Student: How can an antibody grip a mostly helical surface where greasy side chains lie among charged ones? Covering the former sheds water favorably, but burying the latter without partners is costly. The target is from Staphylococcus oligoendopeptidase F.

Target sequence: MGLNNIFKDDEAFEAAFKEVENELGKEEQFKGHIGDSAETLYNALELEDTLGTKLEKYNVYAHLKQDQDTTNDKYTGMESRAHQLIIKFSSAWSFLVPEIYKLMKIKFNHL

Starting antibody Fv: VH: EVKLVESGPELKKPGETVKISCKASGFNFRFHLMNWVKQAPGKGLKWMGWILVALGLPTYADDFKGRFAFSLETSASTAYLQINNLKNEDTATYFCARQAIDDEGLDYWGQGTTLTVSS VL: DIVMTQAPATLSVTPGDRVSLSCRASQSVDNDRYWYQQKSHESPRLLLKYNSQLASGIPSRFSGSGSGSDFTLTINSVEPEDVGMYYCQNRYGLIVTFGGGTKLEIK

Here is the predicted structure of the unmutated complex.
């Protein structure tokens, strides 16, 4: 399968990066509220999935570009930024699993 | 209409592998857990575990930690049960059963997949 | 882990009888208690949820009661179509447990 199916060029890649950066912080509306209603739960799941999918594409693209040209600092920088954004995303959404488990009447550290 | 359609009967030999499918329709697959339940011939229901569809997180009952794996093909609204290194005691009917994240019980069941493991 | 014990193993009745099926948990549990019916050659179906709430489409002759570790499924007036296996189920933490089942049959 052609690996360039992910993004057609570096500019499309940078646009996707910026979209995810601008969307971080929107998870705040869900913190402490996952159990409030089915709508709240499902909206949080949908947003997390959408952003996670975009981050996966960004990470794969940067890694493959860096592999194709290991001497180009641009792609090393892209890969570093993708890694940092994944960390920020993971931290921002770290409330989700514990709140889903609380909704399911279980404690996160029950064991 | 909520439906869970399981794959057809399987006849296997000890040591082989089987993969049973459960195709969901009529509801939002990602908003549920998919449970797997074993029923050996003439026996009761035994819970095997579940998979939380939205996050791909399986939980296995103690007796099913090891040779058993739950997986998903979310784009096809399908859950899978894989059993490796089949043994004669794996002969049973295997059900998938739906559960809402907010705990509606096992409200819809597949028709069951009969697995026979014999020499 | 929680063990769910059902009694009796088999219950032979006459149509119209009021019958009670017992389910006991090995320790006191939350109110997440469910009952299922499985007729011969069929998949189980949900009868009762949350100890006493009828699932959709279940006749009113079925009812549930009990608290703590002891639960009862009651069929107020048994019909011939009620023949089958009855399973109680509990959930505690991540673990789901079924009872061993009670077979309901007509004399």
């Amino acid at each position: 399968m052609g690996l360039n199916n992910i993004f057609k060029d570096d500019e499309a890649f940078e646009a996707a990066f910026k979209e995810v950066e601008n969307e971080l912080g929107k998870e705040e509306q869900f913190k402490g509220h996952i159990g409030d209603s089915a709508e709240t739960l499902y909206n949080a799941l949908e947003l997390e999935d959408t952003l996670g999918t975009k981050l996966e594409k960004y990470n794969v693209y940067a890694h493959l570009k860096q592999d194709q040209d290991t001497t180009n600092d641009k792609y090393t920088g892209m890969e570093s930024r993708a890694h940092q954004l994944i960390i920020k995303f993971s931290s921002a959404w770290s409330f989700l699993v514990p709140e889903i488990y609380k909704l399911m009447k279980i404690k996160f550290n029950h064991l | 209409e909520v439906k869970l359609v399981e794959s057809g009967p399987e006849l296997k030999k000890p040591g082989e592998t089987v993969k049973i499918s459960c195709k969901a329709s009529g509801f939002n697959f990602r908003f549920h857990l998919m449970n797997w339940v074993k029923q050996a011939p003439g026996k009761g229901l035994k819970w095997m575990g579940w998979i939380l569809v939205a996050l791909g997180l399986p939980t296995y009952a103690d007796d099913f930690k090891g040779r058993f794996a739950f997986s998903l093909e979310t784009s096809a609204s399908t859950a899978y049960l894989q059993i490796n290194n089949l043994k004669n005691e794996d002969t049973a009917t295997y059900f998938c059963a739906r559960q809402a994240i907010d705990d509606e019980g096992l409200d819809y069941w597949g028709q069951g997949t009969t697995l026979t493991v014999s020499s | 882990d929680i063990v769910m014990t059902q009694a009796p193993a088999t219950l032979s009745v006459t149509p119209g009888d009021r019958v009670s099926l017992s389910c006991r948990a090995s320790q006191s549990v939350d109110n997440d208690r469910y009952w299922y019916q499985q007729k011969s050659h069929e998949s189980p179906r949900l009868l009762l949820k949350y100890n006493s709430q009828l699932a959709s489409g279940i006749p009113s002759r079925f009812s549930g009661s009990g608290s703590g570790s002891d639960f009862t499924l009651t069929i107020n007036s048994v019909e011939p179509e009620d023949v089958g296996m009855y399973y109680c189920q509990n959930r505690y933490g991540l673990i789901v447990t079924f009872g061993g089942g009670t077979k309901l049959e007509i004399k």

Tutor: Every structure and binding effect here comes from computation, not experiment. HC and LC mark the binder's heavy and light chains, and residues without either label are the target's. Numbering runs sequentially along each chain, not by an antibody scheme.

Student: HC Leu55 grazes target Val97 and Ile100, while LC Leu94 has no steady partner. Could HC L55R/LC L94W give a tighter predicted hold?

Tutor: No, the predicted hold stays similar, so the start remains the parent sequence, the one each mutant must beat. HC Arg55 forms a salt bridge with Glu48 and meets Val97, and LC Trp94 lies against Tyr101, Met104 and Phe108. HC Ala54 loses Leu45, however, so gains and losses may cancel.

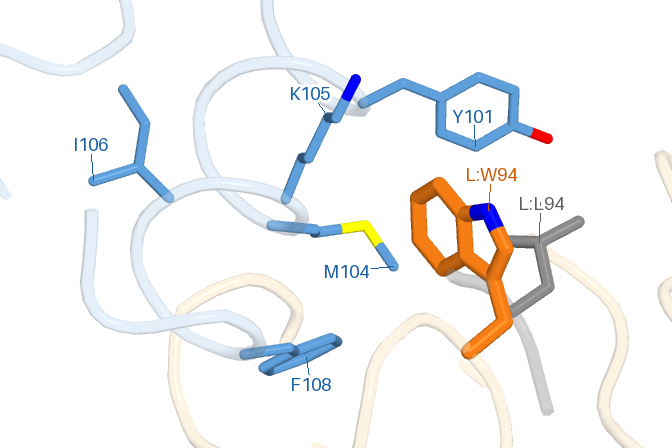
LC L94W is shown with the old side chain gray, the new one orange, and target residues including Tyr101, Met104 and Phe108 blue. Each close-up shows one of several predicted models, with close polar atoms joined by dashes; the discussion ignores those that don't recur across predictions.

Student: HC Trp50, in CDR-H2, rests on target Met104. After HC W50I, is the binder predicted to attach better?

Tutor: No, it is predicted to attach less well. No reliable pose emerges, so I can only infer that isoleucine cannot replace the broad indole surface.

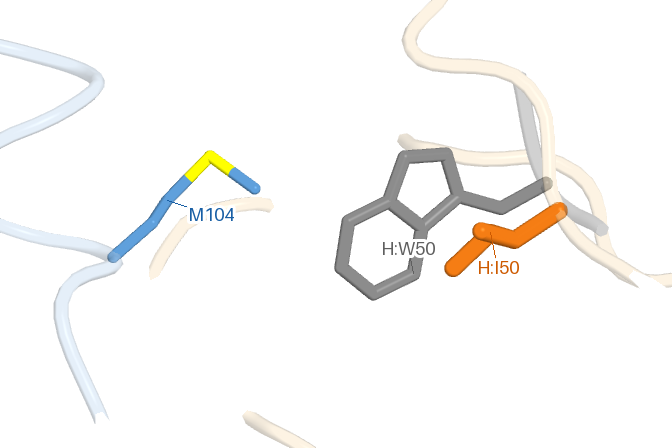
HC W50I is shown beside target Met104.

Student: Nearby, HC Leu52 just brushes target Ile100. True or false: HC L52Y changes predicted binding very little.

Tutor: False; predicted binding deteriorates sharply. The pose is again uncertain, but a bulky ring with a hydroxyl may fit poorly against this nonpolar patch.

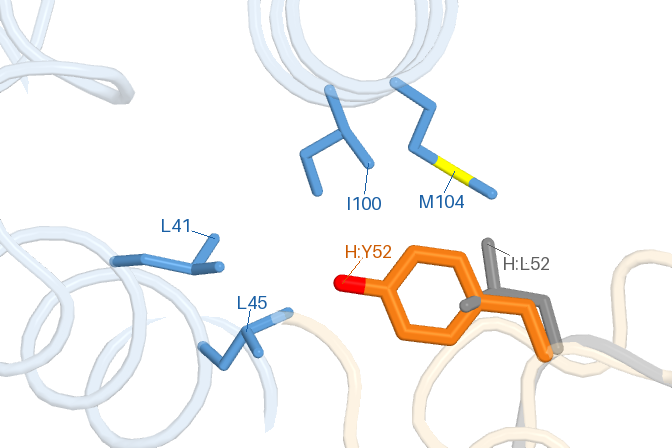
HC L52Y is shown with target Leu41, Leu45, Ile100 and Met104.

Student: LC Arg91, in CDR-L3, makes no lasting target contact. Is the LC R91V mutant expected to bind less or more avidly than the parent sequence?

Tutor: More avidly, by prediction, and the swap is carried forward. LC Val91 and LC Leu94 now both meet Phe108, and LC Asp32 hydrogen-bonds to His110. Trading a long, charged side chain for a compact hydrophobic one probably lets the target's phenyl ring settle in.

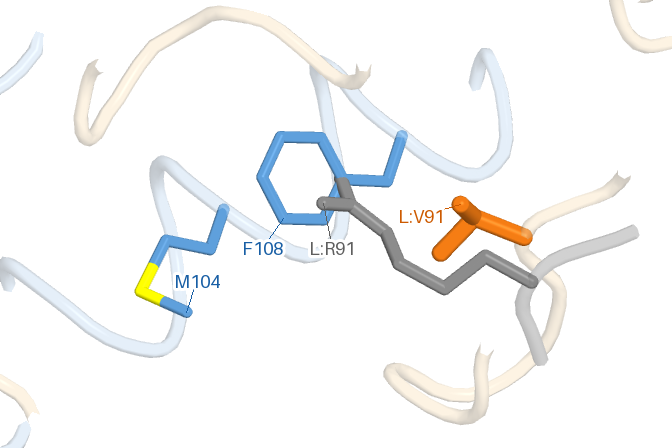
LC R91V is shown with target Met104 and Phe108.

Student: HC Ile101, in CDR-H3, sits against target Leu41 and Met104. Could HC I101L tighten the modelled hold?

Tutor: No, the modelled hold is looser. HC Leu101 keeps Met104 but exchanges Leu41 for Ile100. The binder shifts and, despite some new contacts, loses the salt bridge from HC Arg30 to Asp49 and the contact of HC Trp50 with Phe108. Where the side chain branches seems to matter for seating.

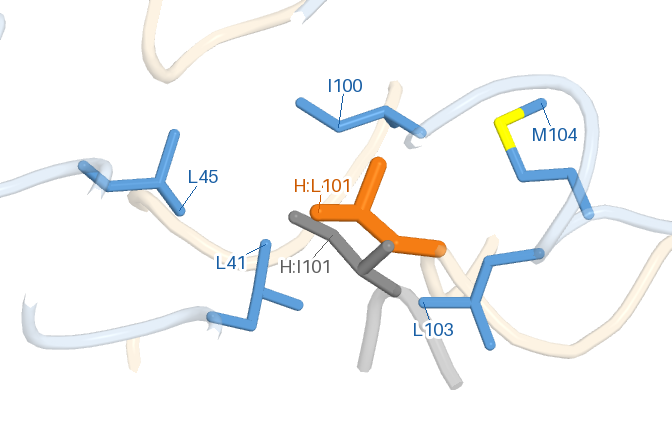
HC I101L is shown among target Leu41, Ile100 and Met104.

Student: In CDR-L1, LC Asp30 skims target Asn109 and His110, while LC Asp32 touches and hydrogen-bonds to His110. Does LC D30Y/D32E improve predicted attachment?

Tutor: No, predicted attachment is about as before, and the parent sequence stands. LC Tyr30 leans on His110, and LC Glu32 preserves the hydrogen bond. The longer acid apparently does the same job, and the ring contact brings no evident gain in this pairing.

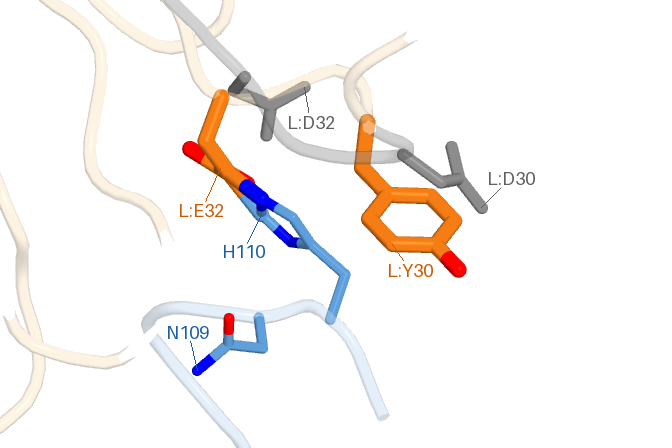
LC D30Y/D32E is shown with target Asn109 and His110.

Student: HC Asp103, in CDR-H3, hardly reaches target Phe108. True or false: HC D103L changes computed binding very little.

Tutor: False; computed binding deteriorates greatly. HC Leu103 contacts Met104 and Phe108, but HC Glu104 loses Phe108 and the salt bridge from HC Arg30 to Asp49 disappears. The aspartate may support a loop arrangement worth more than the added greasy contact.

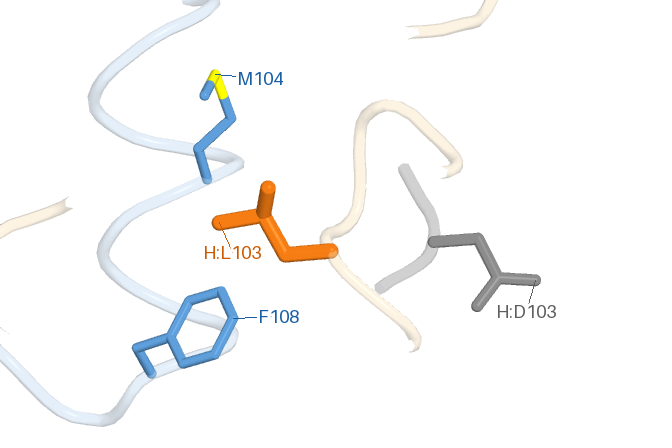
HC D103L is shown with target Met104 and Phe108.

Student: LC Gly93, in CDR-L3, has a backbone hydrogen bond to target Asn109. Should the LC G93Y mutant bind less or more avidly?

Tutor: Less avidly, the prediction says. LC Tyr93 only grazes Asn109, and the hydrogen bond is gone. Glycine probably permits a backbone shape or close approach that tyrosine cannot.

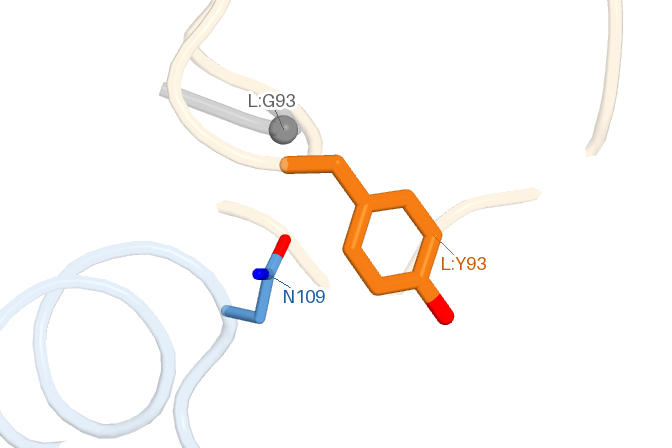
LC G93Y is shown beside target Asn109.

Student: HC Phe31, in CDR-H1, lies against target Tyr42 and Leu45. Could HC F31D give a tighter predicted hold?

Tutor: No, a looser hold is predicted. HC Asp31 keeps Tyr42 but loses Leu45, and new LC contacts do not compensate. Removing the ring and placing a negative charge near Glu46 are both plausible costs.

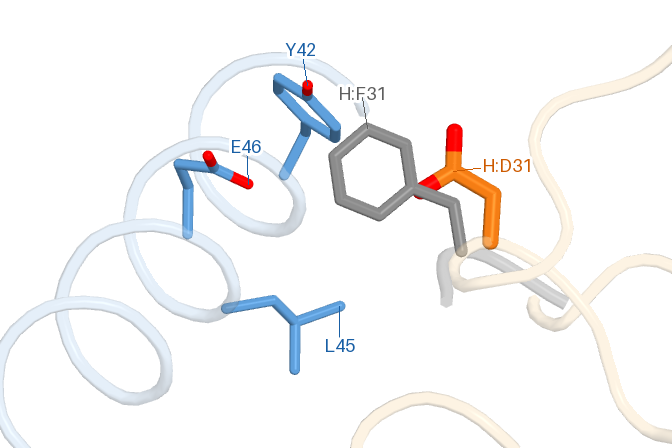
HC F31D is shown with target Tyr42, Leu45 and Glu46.

Student: HC Arg30, also in CDR-H1, forms its salt bridge with target Asp49 and hydrogen-bonds to the Leu45 backbone; HC Asp103 brushes Phe108. After HC R30S/D103K, does the modelled binder attach better?

Tutor: No, it is modelled as attaching less well. HC Ser30 scarcely reaches Leu45, and HC Lys103 finds no steady partner. The pose moves, breaking LC hydrogen bonds to Asn109 and His110. Losing the salt bridge is a likely cost, though either swap could contribute.

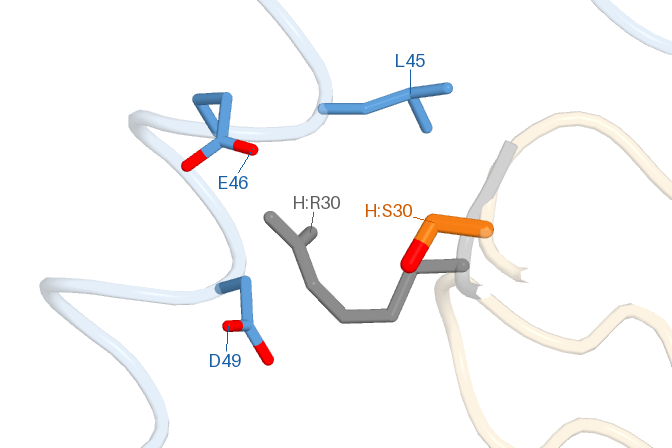
HC R30S is shown with target Leu45, Glu46 and Asp49.

Student: HC Glu104, in CDR-H3, rests against target Phe108. True or false: HC E104P changes predicted binding very little.

Tutor: False; predicted binding improves, and this mutant becomes the parent sequence. HC Pro104 still meets Phe108, and LC Asp30 gains a hydrogen bond to His110. Proline may stiffen the loop while giving the phenyl ring a nonpolar neighbor in place of a charge.

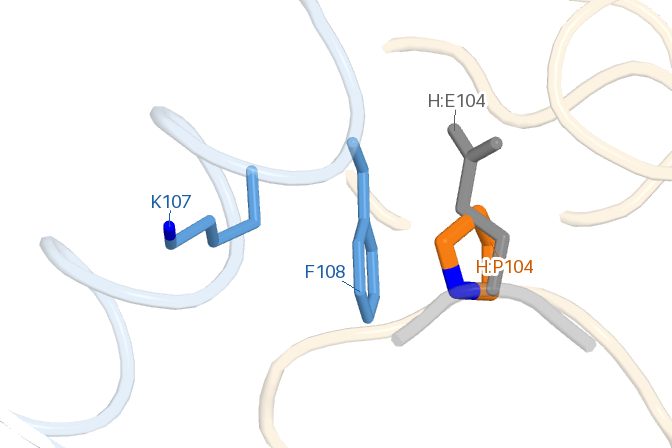
HC E104P is shown with target Lys107 and Phe108.

Student: HC Arg30 still engages target Asp49 and Leu45, and HC Trp50 covers Met104 and Phe108. Is the HC R30H/W50D mutant expected to bind less or more avidly?

Tutor: Far less avidly, as computed. In a shifted pose, HC His30 meets Tyr42 and HC Asp50 forms a salt bridge with Lys107, while LC Asp30 loses its bond to His110. The new ion pair presumably cannot repay the lost arginine and indole contacts, but the blame cannot be divided.

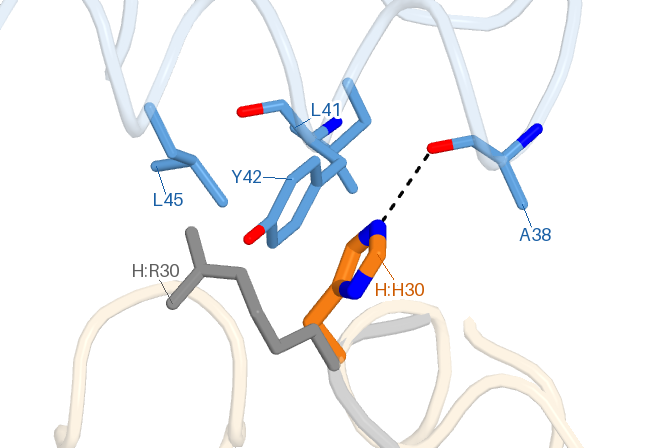
HC R30H is shown near target Leu41, Tyr42 and Leu45, with the old binder laid onto the new pose.

Student: Could HC R30Y alone, replacing that same partner of target Asp49 and Leu45, tighten the predicted hold?

Tutor: No, the predicted hold is much looser. HC Tyr30 touches Leu45 but makes neither the salt bridge nor the backbone bond. The binder shifts, shedding contacts with Lys107, Phe108 and His110. Arginine's reach and charge probably anchor the pose, since it moves in the serine and histidine mutants too.

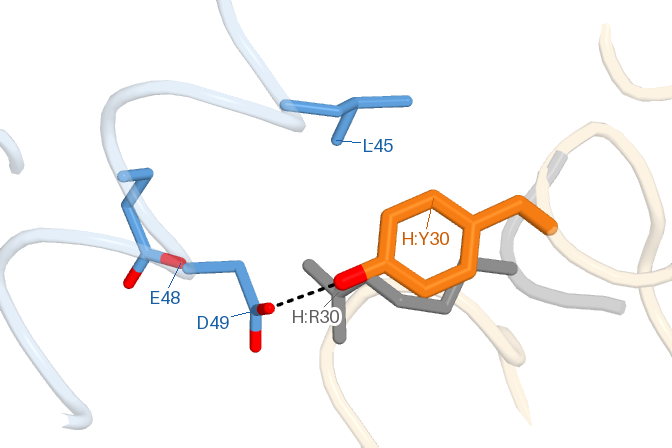
HC R30Y is shown with target Leu45, Glu48 and Asp49.

Student: HC Phe31 now rests on target Tyr42, and HC Ala100, in CDR-H3, skims Phe108. After HC F31H/A100F, is the binder predicted to attach better?

Tutor: Yes, it is predicted to attach better, and both swaps enter the parent sequence. HC His31 keeps Tyr42 and hydrogen-bonds to Glu46, while HC Phe100 only brushes Tyr42. HC Asp102 gains contact with target Leu103, though HC Arg30 loses its bond to the Leu45 backbone. A ring that can donate a hydrogen bond may suit this spot as aspartate does not, but neither swap is tested alone.

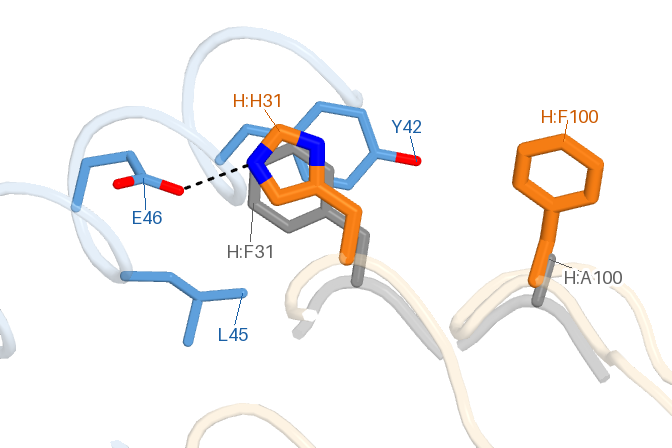
HC F31H/A100F is shown with target Tyr42, Leu45 and Glu46.

Student: HC Leu57, in CDR-H2, contacts target Val97. True or false: HC L57I changes computed binding very little.

Tutor: True; computed binding is similar, and the swap is not kept. HC Ile57 still meets Val97, although HC Leu33 loses Met104. Either branched shape appears acceptable here.

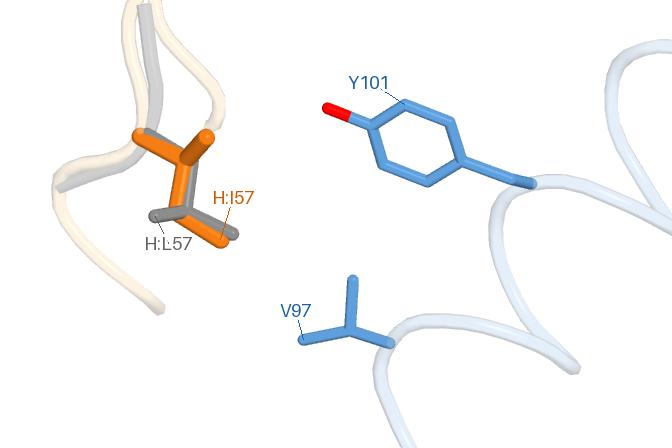
HC L57I is shown with target Val97 and Tyr101.

Student: Which design comes out best overall?

Tutor: The one carrying HC F31H/A100F/E104P and LC R91V. It is predicted to bind far better than the start, with a confidently modelled interface.

Its sequence: VH: EVKLVESGPELKKPGETVKISCKASGFNFRHHLMNWVKQAPGKGLKWMGWILVALGLPTYADDFKGRFAFSLETSASTAYLQINNLKNEDTATYFCARQFIDDPGLDYWGQGTTLTVSS VL: DIVMTQAPATLSVTPGDRVSLSCRASQSVDNDRYWYQQKSHESPRLLLKYNSQLASGIPSRFSGSGSGSDFTLTINSVEPEDVGMYYCQNVYGLIVTFGGGTKLEIK

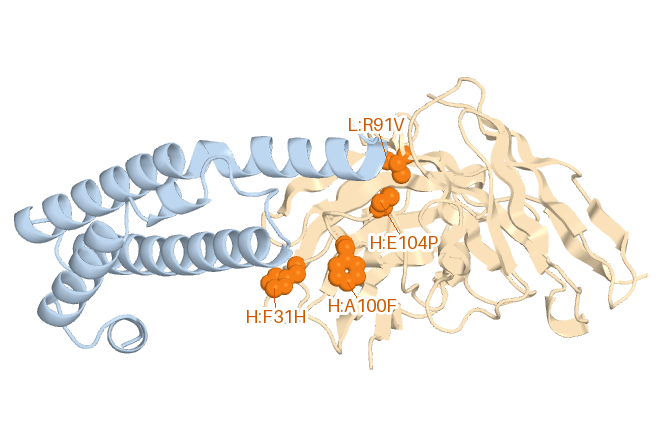
The whole final complex is shown with the target pale blue, the binder pale orange, and side chains that differ from the start as orange spheres.

Student: So what does this target want from a binder?

Tutor: The predictions favor a closely fitted hydrophobic center. HC Ile101 meets Leu41 and Met104, HC Leu52, HC Leu55 and HC Leu57 cover Ile100, Leu96 and Val97, and HC Trp50, HC Pro104, LC Val91 and LC Leu94 surround Phe108.

Around that center they favor matched polar partners: a long cation at HC 30 for Asp49, a ring at HC 31 for Tyr42, possibly one that also bonds to Glu46, glycine at LC 93 for Asn109, and an acid at LC 32 for His110. HC Asp103 appears worth keeping despite its slight contact.

They disfavor replacing HC Arg30, shrinking HC Trp50, putting tyrosine at HC 52 or LC 93, placing aspartate at HC 31, and using leucine at HC 101 or HC 103. An added contact seems to help predicted binding only when the main anchors stay in place.